# Shaping a minibinder against a TNT domain-containing protein

How does a small helical protein cover a hydrophobic patch that has charged side chains on its doorstep? This site on a TNT domain-containing protein from Bacillota places leucine, isoleucine and aromatic residues beside glutamates and lysines. A binder has to shield the nonpolar surface from water without stranding the polar groups around it.

Target sequence: MKIPENIKKWNYPPSEELYKKYEDVYKNPKYYDQETGEIHWPPNDGFVSGTQKVETLHPGMKLDIYGNPTGSFLAPESDSFPSRALAPHSEQAPYYVYEVIADFEVTSGKIAPWFDQPGGGTQIIKYKPNGRTYSIEELIELEIIKQIKP

Starting binder, 69 residues: QVDSLRTRADYEAYADELARRYGGSAEGRAFARRYEKVRRIDPDDDEFFMQVMRLVILRLFRELARAAQ

Predicted complex (target, then binder):
Amino acid sequence: MKIPENIKKWNYPPSEELYKKYEDVYKNPKYYDQETGEIHWPPNDGFVSGTQKVETLHPGMKLDIYGNPTGSFLAPESDSFPSRALAPHSEQAPYYVYEVIADFEVTSGKIAPWFDQPGGGTQIIKYKPNGRTYSIEELIELEIIKQIKP
Amino acid sequence: QVDSLRTRADYEAYADELARRYGGSAEGRAFARRYEKVRRIDPDDDEFFMQVMRLVILRLFRELARAAQ
């Protein structure tokens, strides 16, 4: 299956493998600007409205991410890939597992459907008081979590 | 005496004292580097600051105790 010429011109075009699997998502202007390939992220940081809650993570809990630790979104290890409602490129992104090593409060909540994925998993974010987020790198630097995989 | 600290300012004052007191040791220098990162926690996020600072202080004491064996 050949990637359309307009999509080949995107700044970060999909691989042929991803395009075959997620063609309907890549062609959908709800999710991607069809001229530039810019991703249209879900509203509300991807939460189902009203499901956000503050909870404490405890030492030994396992969290994972697809993508670089410059991001801020974590999930409980073992949540299925479709339950995370991630953009297609995340399937080929580096995968990391982190372990919580100190008690700390986070916001968790239910993941809304996006990218034609069902969602329904849990996402975990540490917010700053100003509404921005602590990155995974910042949490590692503070020694609140540590990378255990790879 | 970390358990007697109540506010962000209390933790900062104690951390400043510990950095001065132990700054001549490898353990104290590691503490100072960790403390510098903890200082970057949002100034309005006192609860998170205190939680992390307590962990860093307790780690200093564990490392000092281990070095003394």

All structures and binding outcomes here are computational predictions, and none has been measured. Each variant carries one mutation and is compared with the parent sequence, the best design up to that point.

## Around the target's Leu142 and Glu143

The first mutation is Val52 to Pro in the binder's helix 3, where valine rests against the target's Leu142. The variant scores far below the parent sequence, and the model cannot place it on the target with confidence. Proline lacks a backbone amide hydrogen and tends to kink helices, so it probably distorts this part of the binding face.

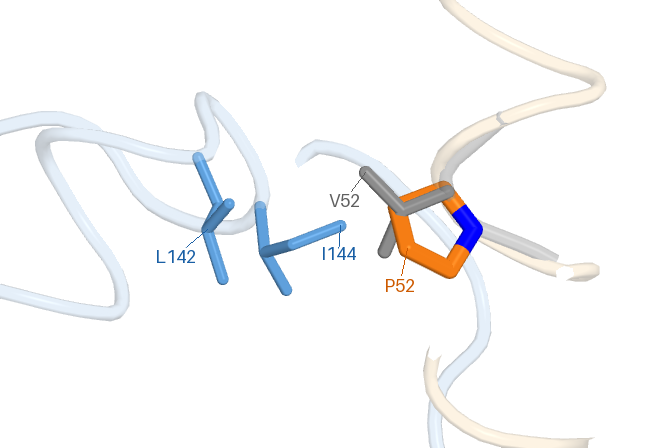
Val52 to Pro, laid onto the parent's pose near Leu142 and Ile144, with the old side chain gray, the new one orange and target residues blue. Each close-up shows one of several predicted models, with close polar atoms joined by dashes; the text follows the consensus of the predictions, so the two can differ.

Val38 in helix 2 only grazes the target's Leu142. With Val38 to Ala, the design is expected to be a stronger binder, and it becomes the parent sequence. Alanine makes just as little contact, but the binder's Arg34 now lies against the target's Glu143. The benefit may be indirect, with a smaller, helix-friendly residue letting its neighbors settle.

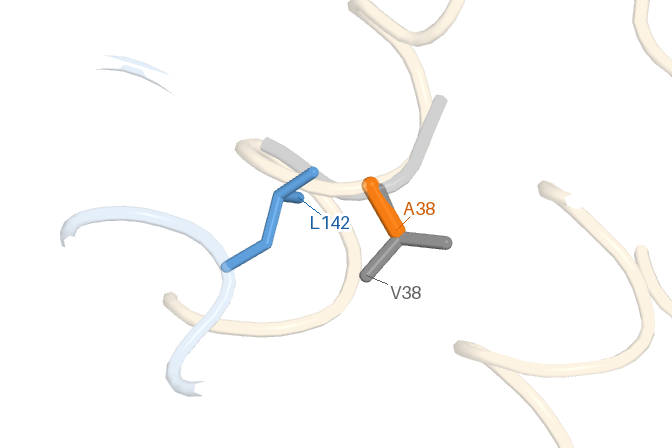
Val38 to Ala beside the target's Leu142.

Arg34 to His replaces that helix 2 arginine, which also forms a salt bridge with Glu143. This variant scores below the parent sequence and is dropped. Histidine still touches Glu143 and hydrogen bonds to the backbone of the target's Leu142, but the salt bridge is gone. Farther away, the binder's Arg40 loses its salt bridge to Glu141 and its Asp42 leaves Pro129, so the cost may come from a wider shift in the fit.

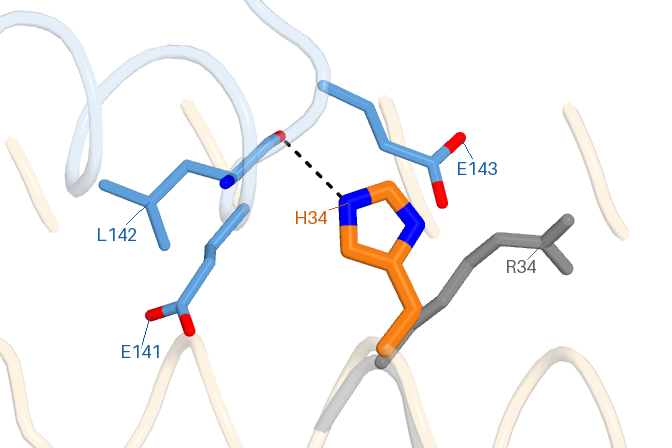
Arg34 to His near the target's Glu141, Leu142 and Glu143.

## The face of helix 3

The binder's Phe48 lies against the target's Lys126, Tyr134 and Leu142. Changing Phe48 to Leu gives what is expected to be a much weaker binder. Leucine keeps Tyr134 and reaches the target's Phe104, but loses Lys126 and Leu142. Being hydrophobic is apparently not enough here, and a broad, flat ring probably spans the patch better than a smaller, branched side chain.

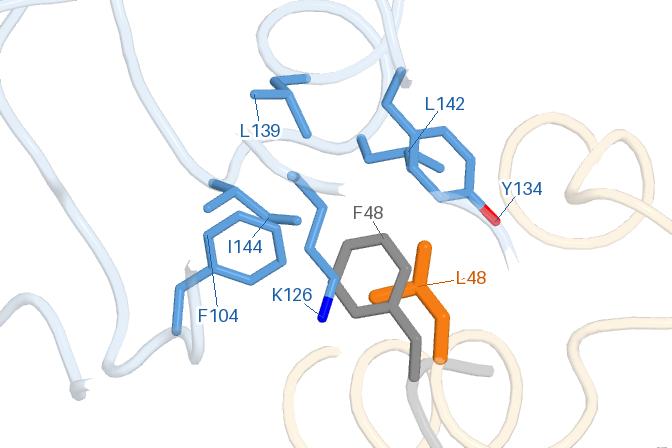
Phe48 to Leu among the target's Phe104, Lys126, Tyr134, Leu139, Leu142 and Ile144.

Farther along the helix, Leu55 to Arg replaces a residue that only brushes the target's Ala102 and Ile144. The variant scores above the parent sequence and takes its place. Arginine sits against Ala102 and hydrogen bonds to the target's backbone at Leu142 and Glu143. Exposed backbone oxygens get nothing from leucine, so a polar side chain with some reach likely suits this edge better.

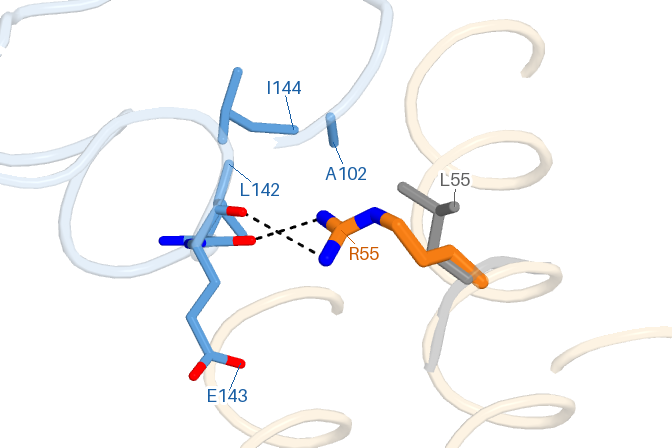
Leu55 to Arg with the target's Ala102, Leu142, Glu143 and Ile144.

## The end of helix 2 and the target's Tyr134

Asp42, in the binder's loop after helix 2, touches the target's Pro129. Asp42 to Tyr scores far below the parent sequence. The new ring contacts the target's Tyr134 and Leu142, while the binder's Phe48 loses Leu142 and its Asp44 loses Pro129. Tyrosine may be intruding on surface that Phe48 already uses, a reminder that new contacts can displace existing ones.

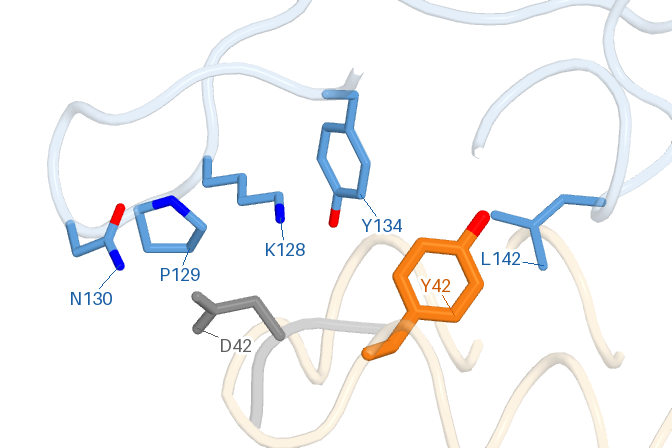
Asp42 to Tyr near the target's Lys128, Pro129, Asn130, Tyr134 and Leu142.

Asp42 to Thr replaces the same aspartate beside Pro129. The result is expected to be a stronger binder and is carried forward as the parent sequence. Threonine leans on the target's Tyr134, and the neighboring Ile41 gains contact with the target's Tyr134, Glu138 and Glu141, although Asp44 again loses Pro129. A small, uncharged residue plausibly lets the end of helix 2 sit closer to this acidic stretch without crowding it.

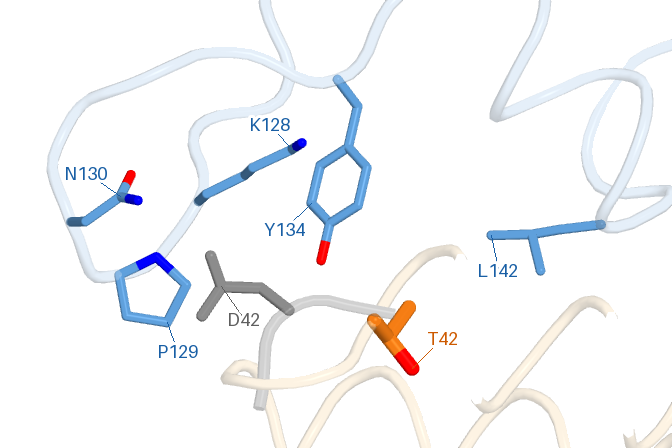
Asp42 to Thr near the target's Lys128, Pro129, Asn130, Tyr134 and Leu142.

The binder's Ile41 now nestles among the target's Tyr134, Glu138, Glu141 and Leu142. Ile41 to Val scores about level with the parent sequence, which is retained. Valine reaches all the same residues, suggesting that isoleucine's extra carbon adds little.

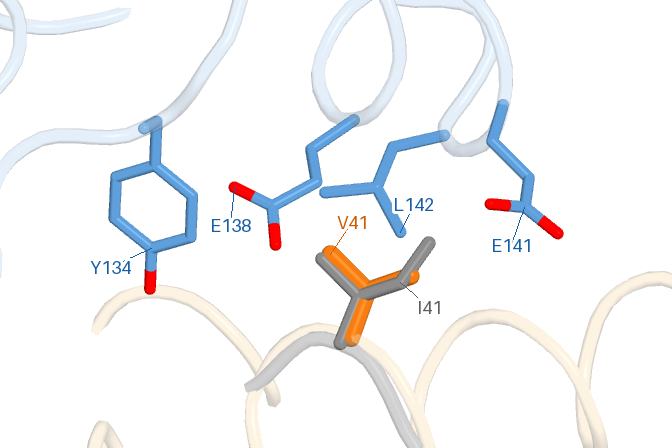
Ile41 to Val among the target's Tyr134, Glu138, Glu141 and Leu142.

Ile41 to Ser puts a hydroxyl group into that same cluster. This design is expected to be a much weaker binder. Serine hydrogen bonds to Glu141 and still touches Leu142, but it gives up Tyr134 and Glu138, and the binder's Val52 loses Leu142 as well. The hydrogen bond probably cannot repay the lost nonpolar packing, since the glutamate could make an equivalent bond with water.

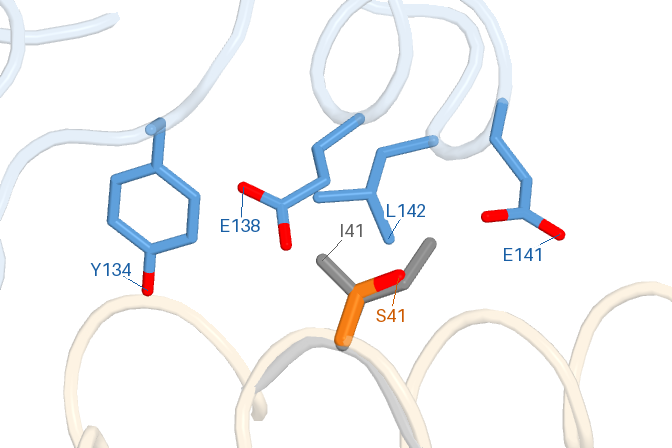
Ile41 to Ser among the target's Tyr134, Glu138, Glu141 and Leu142.

## The rim of the site

In the current parent sequence, the binder's Arg55 rests on Ala102 and hydrogen bonds to the target's backbone at Ile101 and Glu143. Arg55 to Lys leaves predicted binding essentially unchanged and is not adopted. Lysine keeps Ala102 and bonds to the backbone of Leu142 instead, so the exact hydrogen-bond partner seems unimportant.

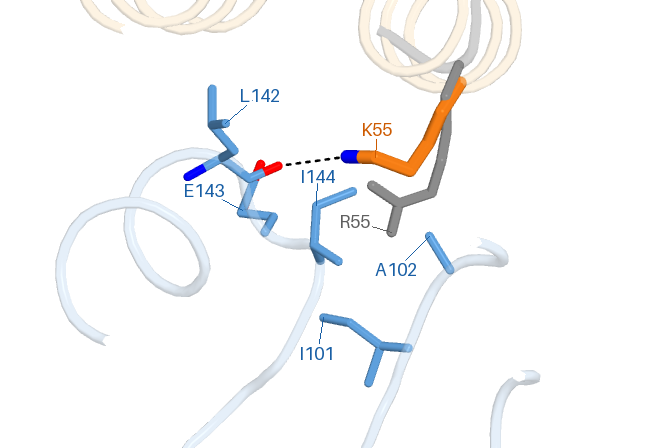
Arg55 to Lys with the target's Ile101, Ala102, Leu142, Glu143 and Ile144.

Asp44, in the binder's loop, has only a glancing contact with the target's Pro129. Asp44 to Phe scores much like the parent sequence and is set aside. The ring is just as distant from Pro129, so its hydrophobic surface probably goes unused.

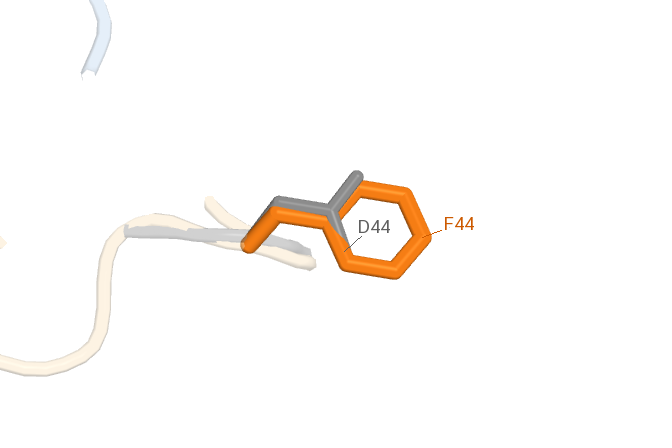
Asp44 to Phe, with no target residue close enough to be drawn.

Asp44 to Ile offers a branched side chain at that same loose contact. Again, no real change in binding is expected, and aspartate stays. Isoleucine does reach the target's Pro129 and Asn130, but these peripheral contacts bring no evident gain.

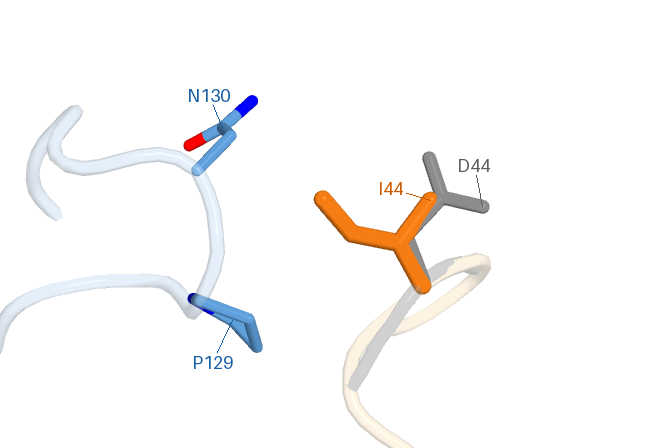
Asp44 to Ile beside the target's Pro129 and Asn130.

Back on helix 2, Arg34 to Lys alters the side chain that lies along the target's Glu143 and pairs with its charge. The variant scores on a par with the parent sequence, so arginine remains. Lysine preserves the salt bridge without the packing, which suggests that the packing is dispensable.

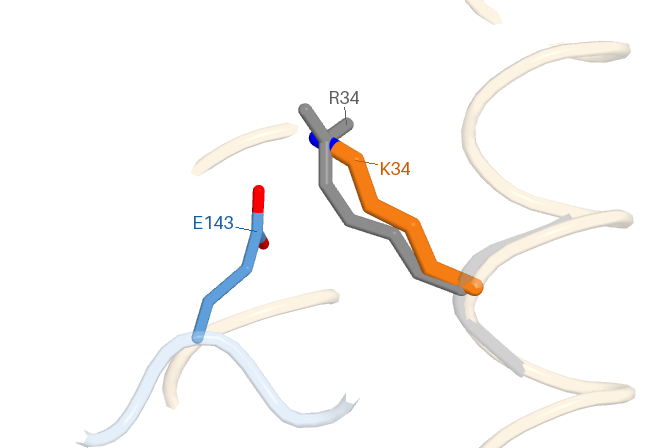
Arg34 to Lys beside the target's Glu143.

Arg34 to Glu reverses the binder's charge in that salt bridge. Predicted binding stays about the same, and the parent sequence stands. The new glutamate sits close to the like-charged Glu143, so the contacts do not explain the tolerance. Water may screen charges at this edge, and the result argues against blaming histidine's earlier setback on the lost salt bridge alone.

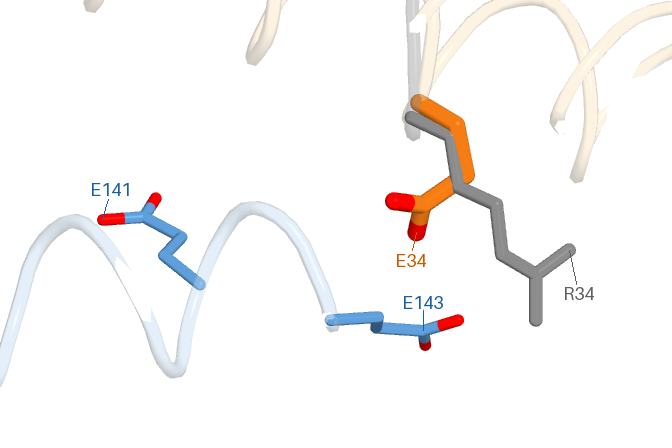
Arg34 to Glu near the target's Glu141 and Glu143.

Arg55 to His shortens the side chain that bonds to the target's backbone and covers Ala102. It scores neither clearly above nor below the parent sequence and is not kept. Histidine retains Ala102 but makes no backbone hydrogen bonds. Meanwhile, the binder's Phe48 and Gln51 reach the target's Phe104, and Gln51 bonds to the backbone of the target's Glu105, which may make up the difference.

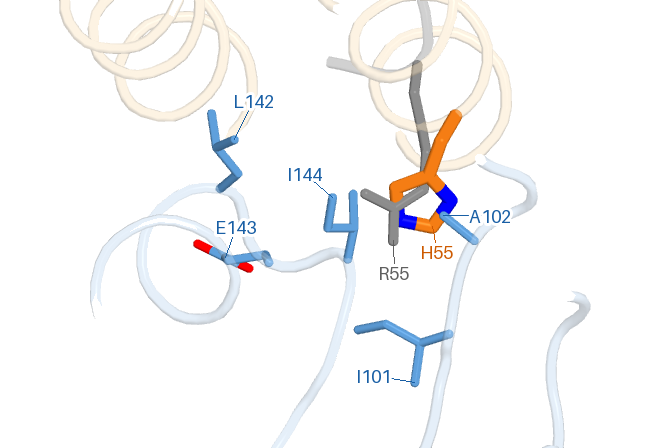
Arg55 to His with the target's Ile101, Ala102, Leu142, Glu143 and Ile144.

The binder's Arg59, on helix 3, also forms a salt bridge with Glu143. With Arg59 to Asn, the design is expected to bind about as well as the parent sequence, which stays in place. Asparagine has no lasting contact with the target, so this salt bridge appears to contribute little.

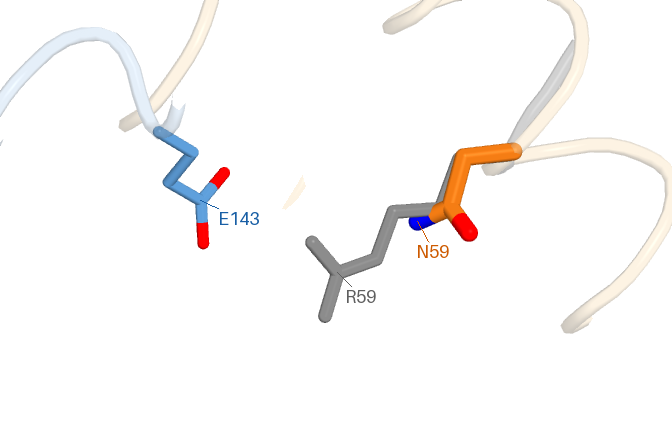
Arg59 to Asn near the target's Glu143.

## What this target wants from a binder

The best design combines Val38 to Ala, Leu55 to Arg and Asp42 to Thr. It has a confidently modelled interface and is expected to be a much stronger binder than the starting design.

Final binder: QVDSLRTRADYEAYADELARRYGGSAEGRAFARRYEKARRITPDDDEFFMQVMRRVILRLFRELARAAQ

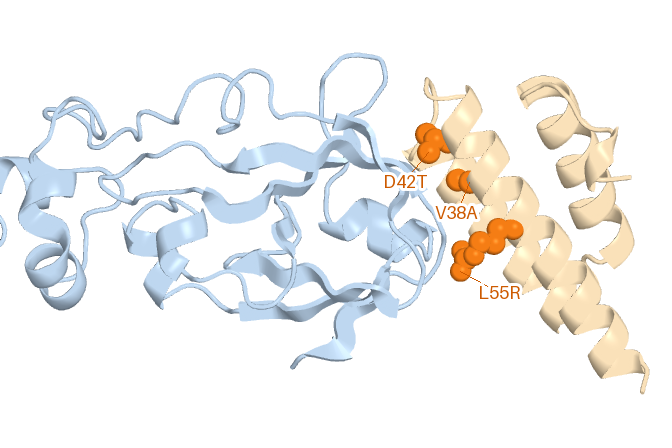
The final complex, with the target pale blue, the binder pale orange and the side chains that differ from the start shown as orange spheres.

The predictions favor close nonpolar coverage of the target's Tyr134 and Leu142. Binder positions 41 and 48 appear to carry the interface, with isoleucine or valine at 41 and phenylalanine at 48, whose ring also reaches the target's Lys126, Leu139 and Ile144 in the final model. Val52 adds to the cover over Leu142. Nearby, the models prefer small residues: alanine at 38 and threonine at 42.

At the edge, position 55 favors a polar side chain that can lie against the target's Ala102, with arginine, lysine and histidine doing about equally well. Position 44 is permissive, and either salt bridge to Glu143 can be given up individually at little predicted cost.

The predictions argue against proline at 52, leucine at 48, serine at 41, tyrosine at 42 and histidine at 34. Above all, they favor protecting the hydrophobic center, and accepting a new contact only when it leaves that packing intact.